# Fitting a nanobody to a greasy, acidic face of acyl carrier protein

Exposed hydrophobic side chains ringed by carboxylates pose an awkward problem: a binder has to cover the grease without stranding charges away from water. That was the situation on this acyl carrier protein from Bacillota. All structures and binding effects here were computed, so experiments might tell a different story.

Target: MSKVSETVFKCHTKLMKERGIERESCAELEVRRANGIDSLGIVNLILDIEEELNIDMDEYLPSIRKCKTIGEIVNIIENACA

Starting nanobody: EVQLVESGGGLVQAGDSLRLSCTASGRGVYLFLFAWFRQAPGKEREFVSVIILSDGYTDYADSVRGRFSISADSAKNTVYLQMNSLKPEDTAVYYCAVYVRFRGPHYDELVRRIHWGQGTQVTVSS

A model of the two together, with the target as the first chain:
Amino acid sequence: MSKVSETVFKCHTKLMKERGIERESCAELEVRRANGIDSLGIVNLILDIEEELNIDMDEYLPSIRKCKTIGEIVNIIENACA
Amino acid sequence: EVQLVESGGGLVQAGDSLRLSCTASGRGVYLFLFAWFRQAPGKEREFVSVIILSDGYTDYADSVRGRFSISADSAKNTVYLQMNSLKPEDTAVYYCAVYVRFRGPHYDELVRRIHWGQGTQVTVSS
Repeated sequence: MSKVSETVFKCHTKLMKERGIERESCAELEVRRANGIDSLGIVNLILDIEEELNIDMDEYLPSIRKCKTIGEIVNIIENACA
Repeated sequence: EVQLVESGGGLVQAGDSLRLSCTASGRGVYLFLFAWFRQAPGKEREFVSVIILSDGYTDYADSVRGRFSISADSAKNTVYLQMNSLKPEDTAVYYCAVYVRFRGPHYDELVRRIHWGQGTQVTVSS
């Protein structure tokens, strides 16, 4: 498991916990309000990931907003880091 | 330190319009986005609208979609909320929030902060 995927799952698990959802993140989880991700949820997730990885993902935000699963977000960020 | 100044609140009739503004000031920070929240008496603060400054993306709470419009003037570090077709249910204290990034004086990391304004009262009578 890459450092990117570990970071994304950690940050998403934290976001869900803050919203009362007791679940571990994984690549198959959908980007949905039921999984803690709404308009500001996605922003908070990305900001946490940026802080952990010390990267700037502003140019990838439009692509990340189109993702349907957490795994798709991981793929975008891994490609941005390559 | 970031400072936020909201203005434009007031008392209006149902169906009227109001325009709120919020100006951010501060040195050594990079503004990432503006958001508006509101809090009615006895209720929790709720999301109203957001604008992301880098690409102009906007979003709205369902309760205000089609009636409210968010915009920004990045030259003035100012965000606006145009509120049309106001309803008594829109009565609340409206808060501006800004998300900033900056590098601390001792770090190479991006550090983001959420800063809140003091709020401006909007009252819509029936």

Numbering runs sequentially along each chain, with no antibody scheme. The target offered helical Leu40, Val43, Leu47 and Leu61, bordered by Asp48, Glu50, Glu51, Asp56 and Asp58, with Ser39 and Arg65 nearby. Each mutant was built on and compared with the best design so far, called the template.

## Asp55 to Trp

Once Asp55 became Trp, the predicted interaction weakened. This CDR2 aspartate had formed a salt bridge with the target's Arg65, and the mutant could not be placed reliably. An indole cannot supply the negative charge, which probably mattered. The starting design remained the template.

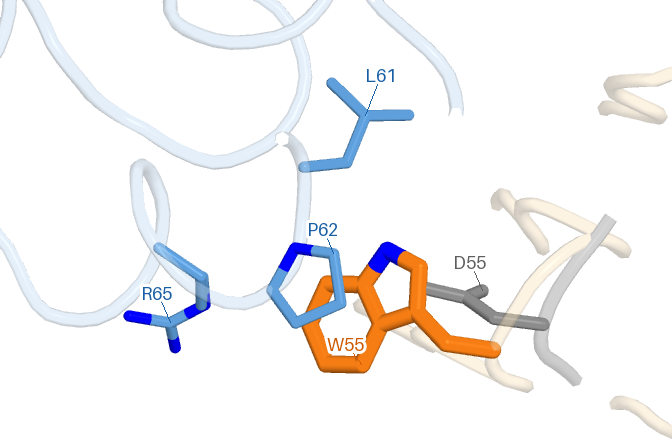
Asp55 to Trp near the target's Leu61, Pro62 and Arg65, with the old side chain gray, the new one orange and target residues blue. These views use one predicted model apiece and draw its polar contacts as dashes; the text follows the consensus of the predictions, so the two can differ.

## Leu31 to Thr, Tyr99 to Trp, Val100 to Thr

Against the template, these swaps were predicted to leave binding about the same. Positions 31 and 100 had no consistent target contact before or after. In CDR3, Trp99 kept the tyrosine's contact with the target's Leu47 and reached Leu40, while the binder's Asp108 gained a backbone hydrogen bond to Asn54. The extra contacts brought no net benefit, and the swaps were dropped.

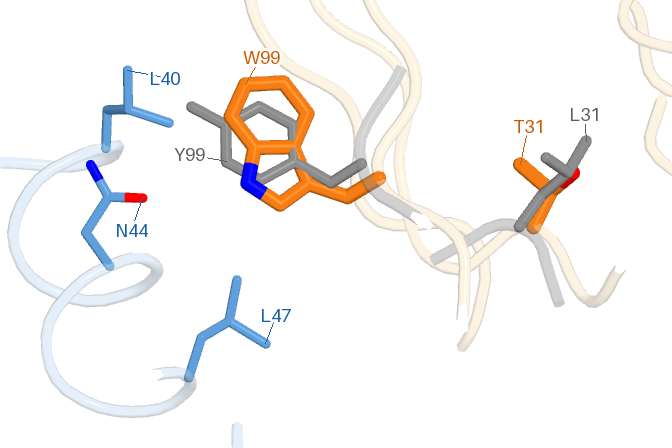
Tyr99 to Trp and Leu31 to Thr, with the target's Leu40, Asn44 and Leu47.

## Leu110 to Phe

With Leu110 swapped to Phe, binding held roughly steady in the model. The CDR3 leucine had only grazed the target's Asn54, and the ring found no lasting partner. The binder's Phe32 also lost touch with Asp58. There seemed to be little at stake here in this template, which stayed unchanged.

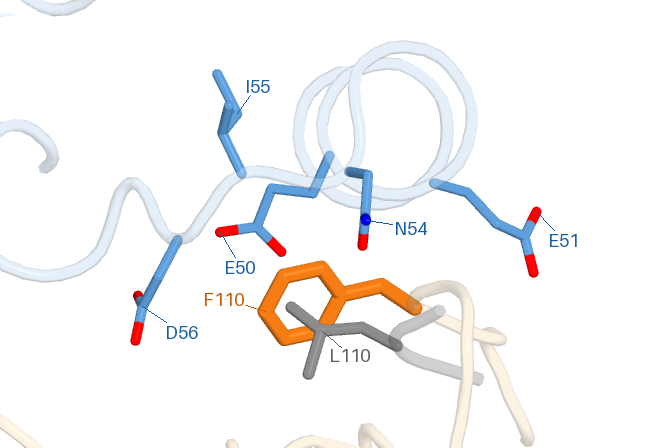
Leu110 to Phe beside the target's Glu50, Glu51, Asn54, Ile55 and Asp56.

## Val111 to Lys

Introducing Lys in place of Val111 strengthened the predicted interaction. Neither residue held a contact with the target. Elsewhere, the binder's Phe32 gained Val43 and lost Asp58, and its Leu33 reached Leu40. Added positive charge may have suited the acidic target, or CDR3 may have settled differently, but the contacts did not establish a cause. This mutant became the template.

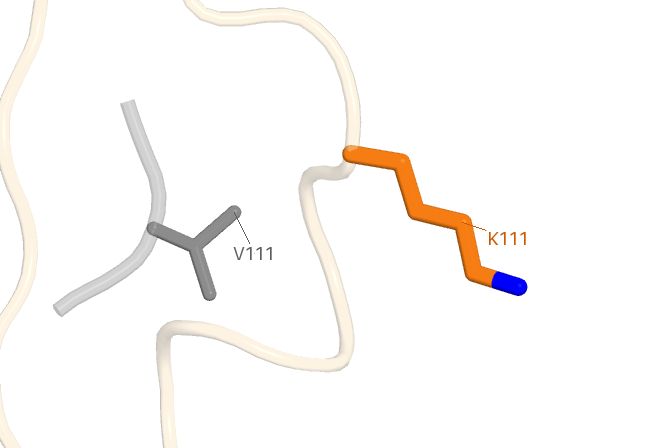
Val111 to Lys, with the old binder laid onto the new pose and no target residue close enough to draw.

## Arg101 to Tyr, Arg103 to Asn

This pair was predicted to make a far poorer binder, and it had no dependable docking position. In CDR3, Arg101 had formed salt bridges with the target's Glu50, Asp56 and Asp58, whereas Arg103 only brushed Asp56. Removing the cation from that acidic cluster was the likelier cause, although the swaps were not separated. Both were discarded.

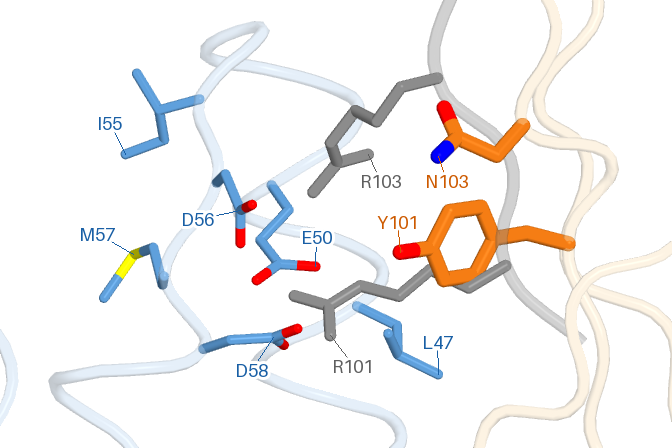
Arg101 to Tyr and Arg103 to Asn near the target's Glu50, Asp56 and Asp58.

## Leu33 to Ala, Arg113 to Ser

When Leu33 to Ala and Arg113 to Ser were tried, modelled binding rose sharply. Leu33 in CDR1 had rested against the target's Leu40 and Val43. Arg113 in CDR3 had lain against Leu47 and paired with Asp48 and Glu51. Neither small replacement kept those contacts, and the binder's Val50 lost Leu40.

In exchange, the binder's Ile52 met Val43, Tyr57 hydrogen-bonded to Ser39, and Asp108 made a backbone hydrogen bond to Asn54. Removing bulk may have let the surrounding loops seat better, though neither swap could be credited alone. Both went into the template.

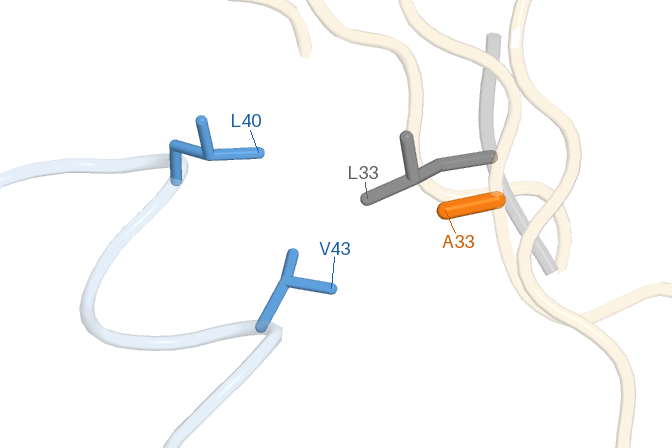
Leu33 to Ala beside the target's Leu40 and Val43.

## Ser54 to Asn, Asp55 to Asn

Once both CDR2 positions became Asn, the predicted interaction weakened greatly and the placement became uncertain. The binder's Ser54 had sat against Asp58, and its Asp55 had paired with Arg65. Asn is nearly the shape of Asp but neutral, which again pointed to the charge, although crowding at position 54 could have contributed. Neither swap was kept.

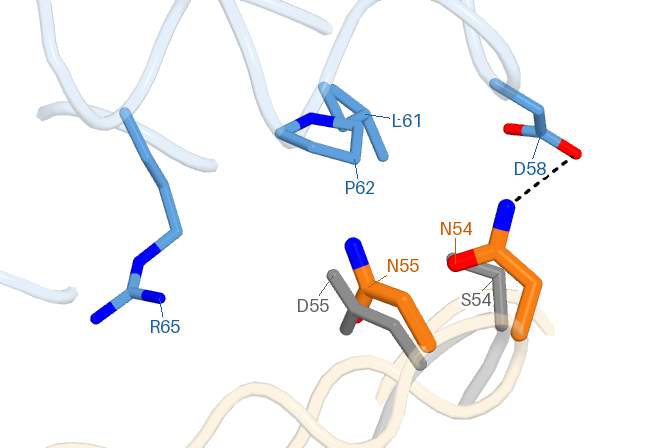
Ser54 to Asn and Asp55 to Asn near the target's Asp58, Leu61, Pro62 and Arg65.

## Phe32 to Val, Ser54 to Ala, Glu109 to Arg

Compared with the template, this mutant was a poorer binder by prediction. Phe32 in CDR1 had spanned the target's Val43, Leu47 and Leu61, while Val reached only Leu47. Ala54 preserved the contact with Asp58. In CDR3, Glu109 had skimmed the target's Asn54, whereas Arg leaned on it and hydrogen-bonded to the Glu51 backbone. Lost hydrophobic coverage plausibly outweighed that gain, and the template stood.

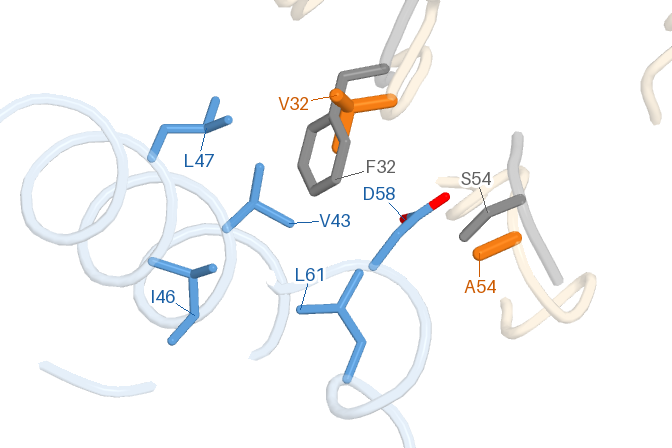
Phe32 to Val and Ser54 to Ala, with the target's Val43, Leu47, Asp58 and Leu61.

## Leu110 to Ile

Swapping Leu110 to Ile lowered binding in the model. In this template, the leucine lay against the target's Glu50 and made a backbone hydrogen bond to Asn54. Ile kept that bond but traded Glu50 for contacts with Asn54 and Ile55. Branching closer to the backbone may have fitted less well, and Leu stayed.

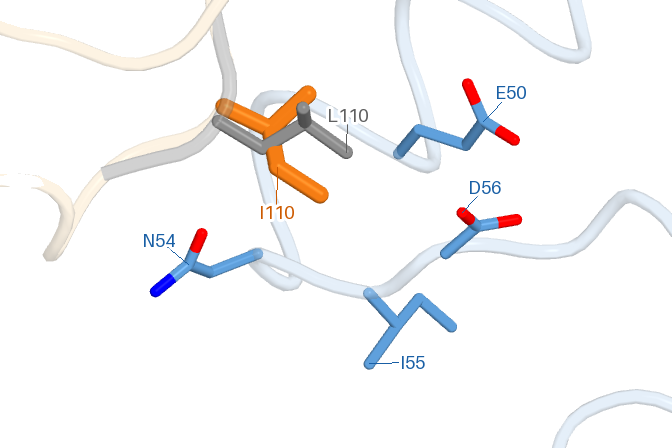
Leu110 to Ile among the target's Glu50, Asn54, Ile55 and Asp56.

## Ile52 to Asp, Tyr99 to Arg, Ile114 to Met

With these swaps in, the computed interaction became much weaker, and no trustworthy complex emerged. The binder's Ile52 had touched Val43, its Tyr99 had covered Leu40, Val43 and Leu47, and its Ile114 had only grazed Asn44. Putting charged groups against the hydrophobic patch probably cost hydration without offering them partners. The mutant was set aside.

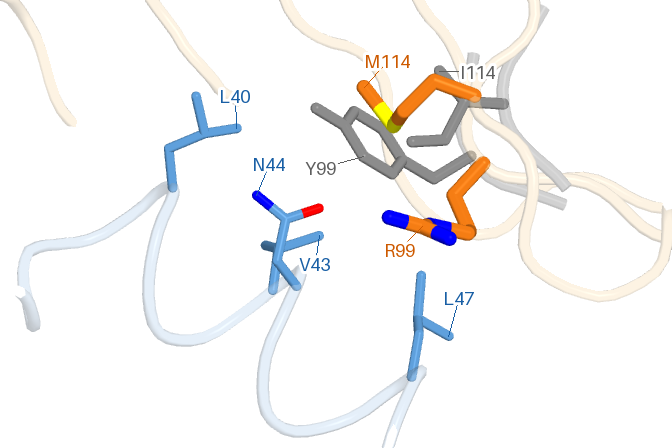
Tyr99 to Arg and Ile114 to Met laid onto the earlier design's pose, near the target's Leu40, Val43, Asn44 and Leu47.

## Tyr99 to Arg, Arg103 to Ser, Glu109 to Ile

This combination was predicted to bind far less well than the template. Arg99 retained only Leu47 from the tyrosine's patch, and positions 103 and 109 lost their slight contact with the target's Asn54. The binder shifted, giving up its Tyr57 bond to Ser39, Asp108 bond to Asn54 and Leu110 contact with Glu50. Arg99 was again a suspect, though never tested alone. Nothing was carried forward.

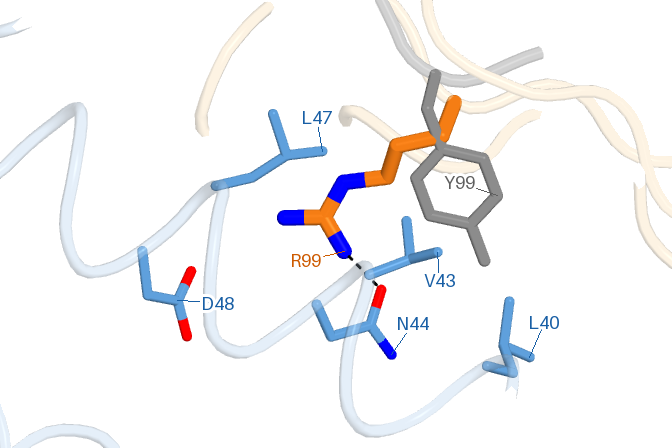
Tyr99 to Arg facing the target's Leu40, Val43, Asn44, Leu47 and Asp48.

## Phe32 to Val, Tyr99 to Trp

Trying Phe32 to Val with Tyr99 to Trp reduced modelled binding. Val32 again lost the target's Val43 and Leu61. Trp99 covered the same patch as Tyr and added a hydrogen bond to Asn44. The binder's Arg101 gained nonpolar contact with Leu47 and Glu50, while Leu110 lost Glu50. A larger ring at 99 apparently could not compensate for the missing one at 32, so the template was retained.

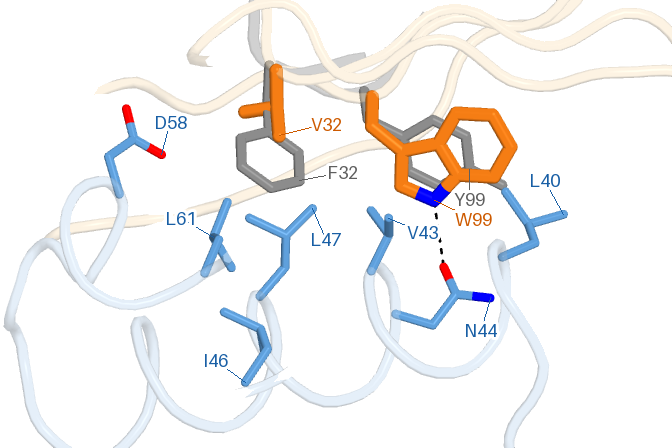
Tyr99 to Trp and Phe32 to Val, with the target's Leu40, Val43, Asn44, Leu47 and Leu61.

## Asp59 to Gln

Once Asp59 became Gln, the predicted interaction weakened sharply. The CDR2 aspartate had hydrogen-bonded to the target's Ser39, whereas Gln merely touched it. The binder's Tyr57 lost its bond to that serine too, and framework Phe47 came into contact with it. A short carboxylate seemed to suit the hydroxyl better than a longer amide did. Asp59 stayed.

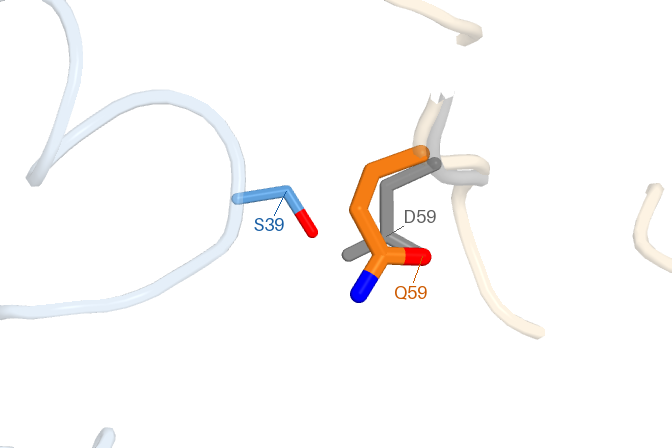
Asp59 to Gln beside the target's Ser39.

## Phe32 to Trp, Asp55 to His, Tyr57 to Ser

Against the template, these swaps gave a far poorer predicted binder with no reliable orientation. They disturbed the ring over the target's Val43, Leu47 and Leu61, the salt bridge to Arg65, and the tyrosine that touched Arg65 and bonded to Ser39. Trp may have been too bulky, but losing either Arg65 partner could also have explained the result. All were dropped.

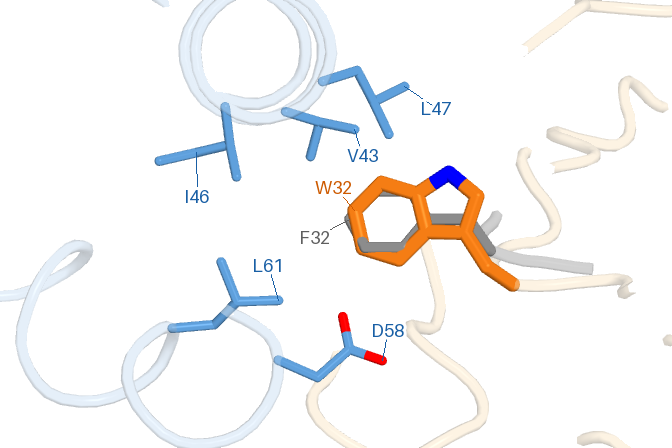
Phe32 to Trp near the target's Val43, Ile46, Leu47, Asp58 and Leu61.

## Tyr30 to Trp, Ser54 to Asp, Leu110 to Asp

With this trio, binding fell steeply in the model. Trp30 lost the tyrosine's faint contact with the target's Asp56. The binder's new Asp54 touched Leu61 but put its charge beside Asp58, and Asp110 lost the leucine's contacts with Glu50 and the target's Asn54. The binder's Val50 regained Leu40, but its Asp108 bond to Asn54 and Arg112 salt bridge to Asp48 disappeared. Repulsion from the acidic border was a reasonable explanation, and the template was unchanged.

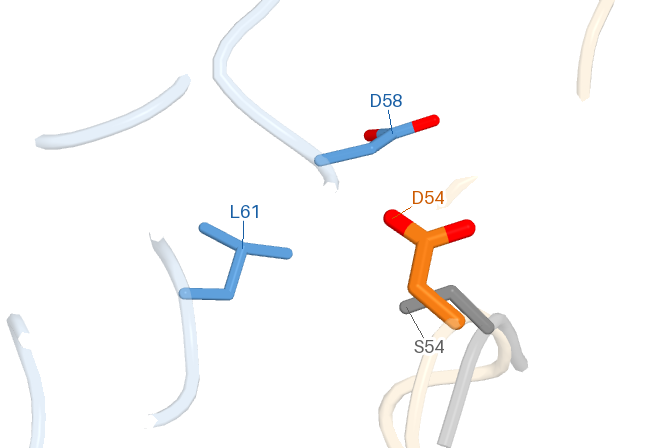
Ser54 to Asp next to the target's Asp58 and Leu61.

## Tyr57 to Phe, Arg101 to Lys, Glu109 to Arg

Once these swaps were introduced, the predicted interaction strengthened. Phe57 gave up the hydrogen bond to the target's Ser39 but stayed against Arg65. Lys101 preserved the salt bridges to Glu50, Asp56 and Asp58 and laid its chain along Leu47 and Glu50. Arg109 rested on the target's Asn54 and hydrogen-bonded to the Glu51 and Glu52 backbone, while the binder's Tyr30 gained a hydrogen bond to Asp58.

Backbone carbonyls near a helix end are natural partners for arginine. However, Arg109 had also appeared in a weaker mutant alongside Val32, and its own contribution was never isolated. The whole set entered the template.

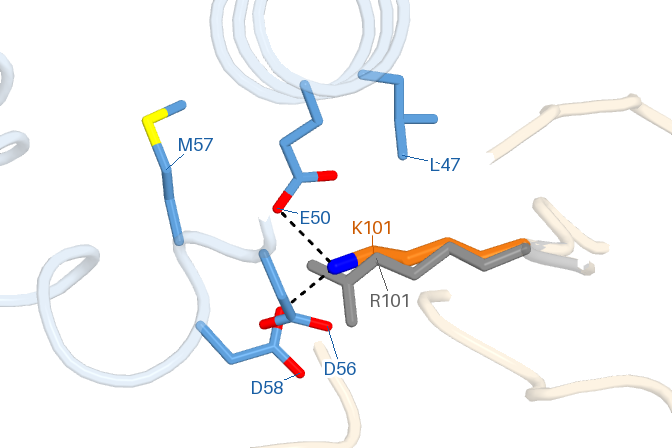
Arg101 to Lys among the target's Leu47, Glu50, Asp56 and Asp58.

## Phe32 to Asp, Arg103 to Thr, Arg109 to Lys

Relative to the template, this mutant was predicted to bind far more weakly, and its position on the target was unresolved. Asp32 replaced the ring on the hydrophobic patch with a carboxylate, probably the most damaging change. The swaps also removed Arg103, by then hydrogen-bonded to the target's Asn54, and the guanidinium that had engaged the Glu51 and Glu52 backbone. None was kept.

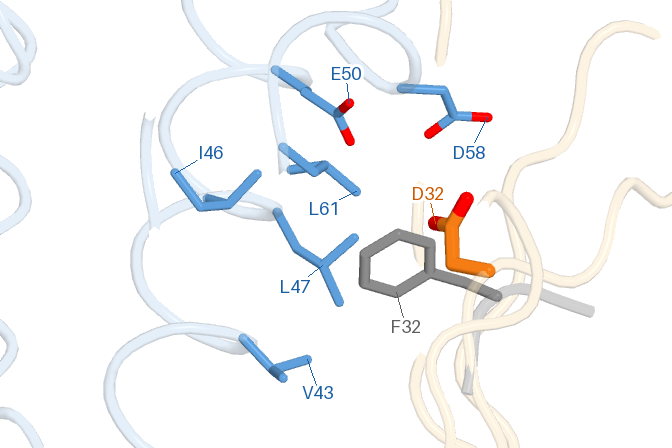
Phe32 to Asp near the target's Val43, Leu47, Glu50, Asp58 and Leu61.

## The final design and what the target wanted

The best design carried Leu33 to Ala, Tyr57 to Phe, Arg101 to Lys, Glu109 to Arg, Val111 to Lys and Arg113 to Ser. It was predicted to bind far better than the start, with a confidently modelled interface.

Final nanobody: EVQLVESGGGLVQAGDSLRLSCTASGRGVYLFAFAWFRQAPGKEREFVSVIILSDGFTDYADSVRGRFSISADSAKNTVYLQMNSLKPEDTAVYYCAVYVKFRGPHYDRLKRSIHWGQGTQVTVSS

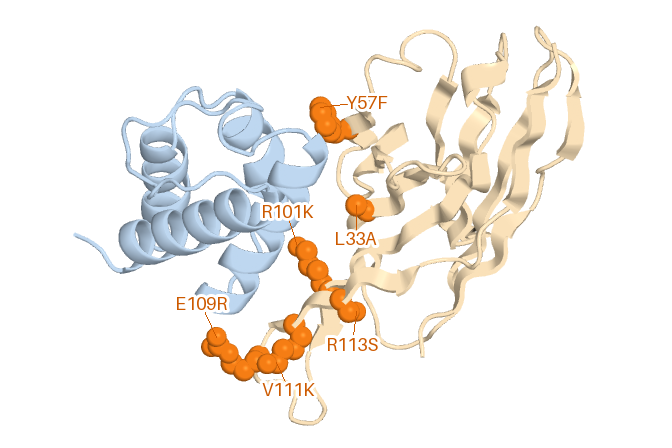
The final complex, with the target pale blue, the binder pale orange and side chains that differ from the start as orange spheres.

The predictions favored a hydrophobic center: Phe32, Ile52 and an aromatic at 99 over the target's Leu40, Val43, Leu47 and Leu61, with framework Phe37 and Phe47 against Leu40. Small residues at binder positions 33 and 113 were favored as a pair.

Around that center, they favored Asp55 and an aromatic at 57 for the target's Arg65, and Asp59 for Ser39. The acidic side suited a cation at 101 facing Glu50, Asp56 and Asp58, Arg109 at the Glu51 and Glu52 backbone, and Arg112 at Asp48 and Glu51, despite its closeness to the target's Lys14. Leu was preferred to Ile at 110, and Lys111 helped without a direct contact.

The changes to avoid, judging mostly from combined swaps, were charges on the hydrophobic patch, a smaller residue at 32, new carboxylates beside the target's own, and neutral replacements at 55, 59 or 101.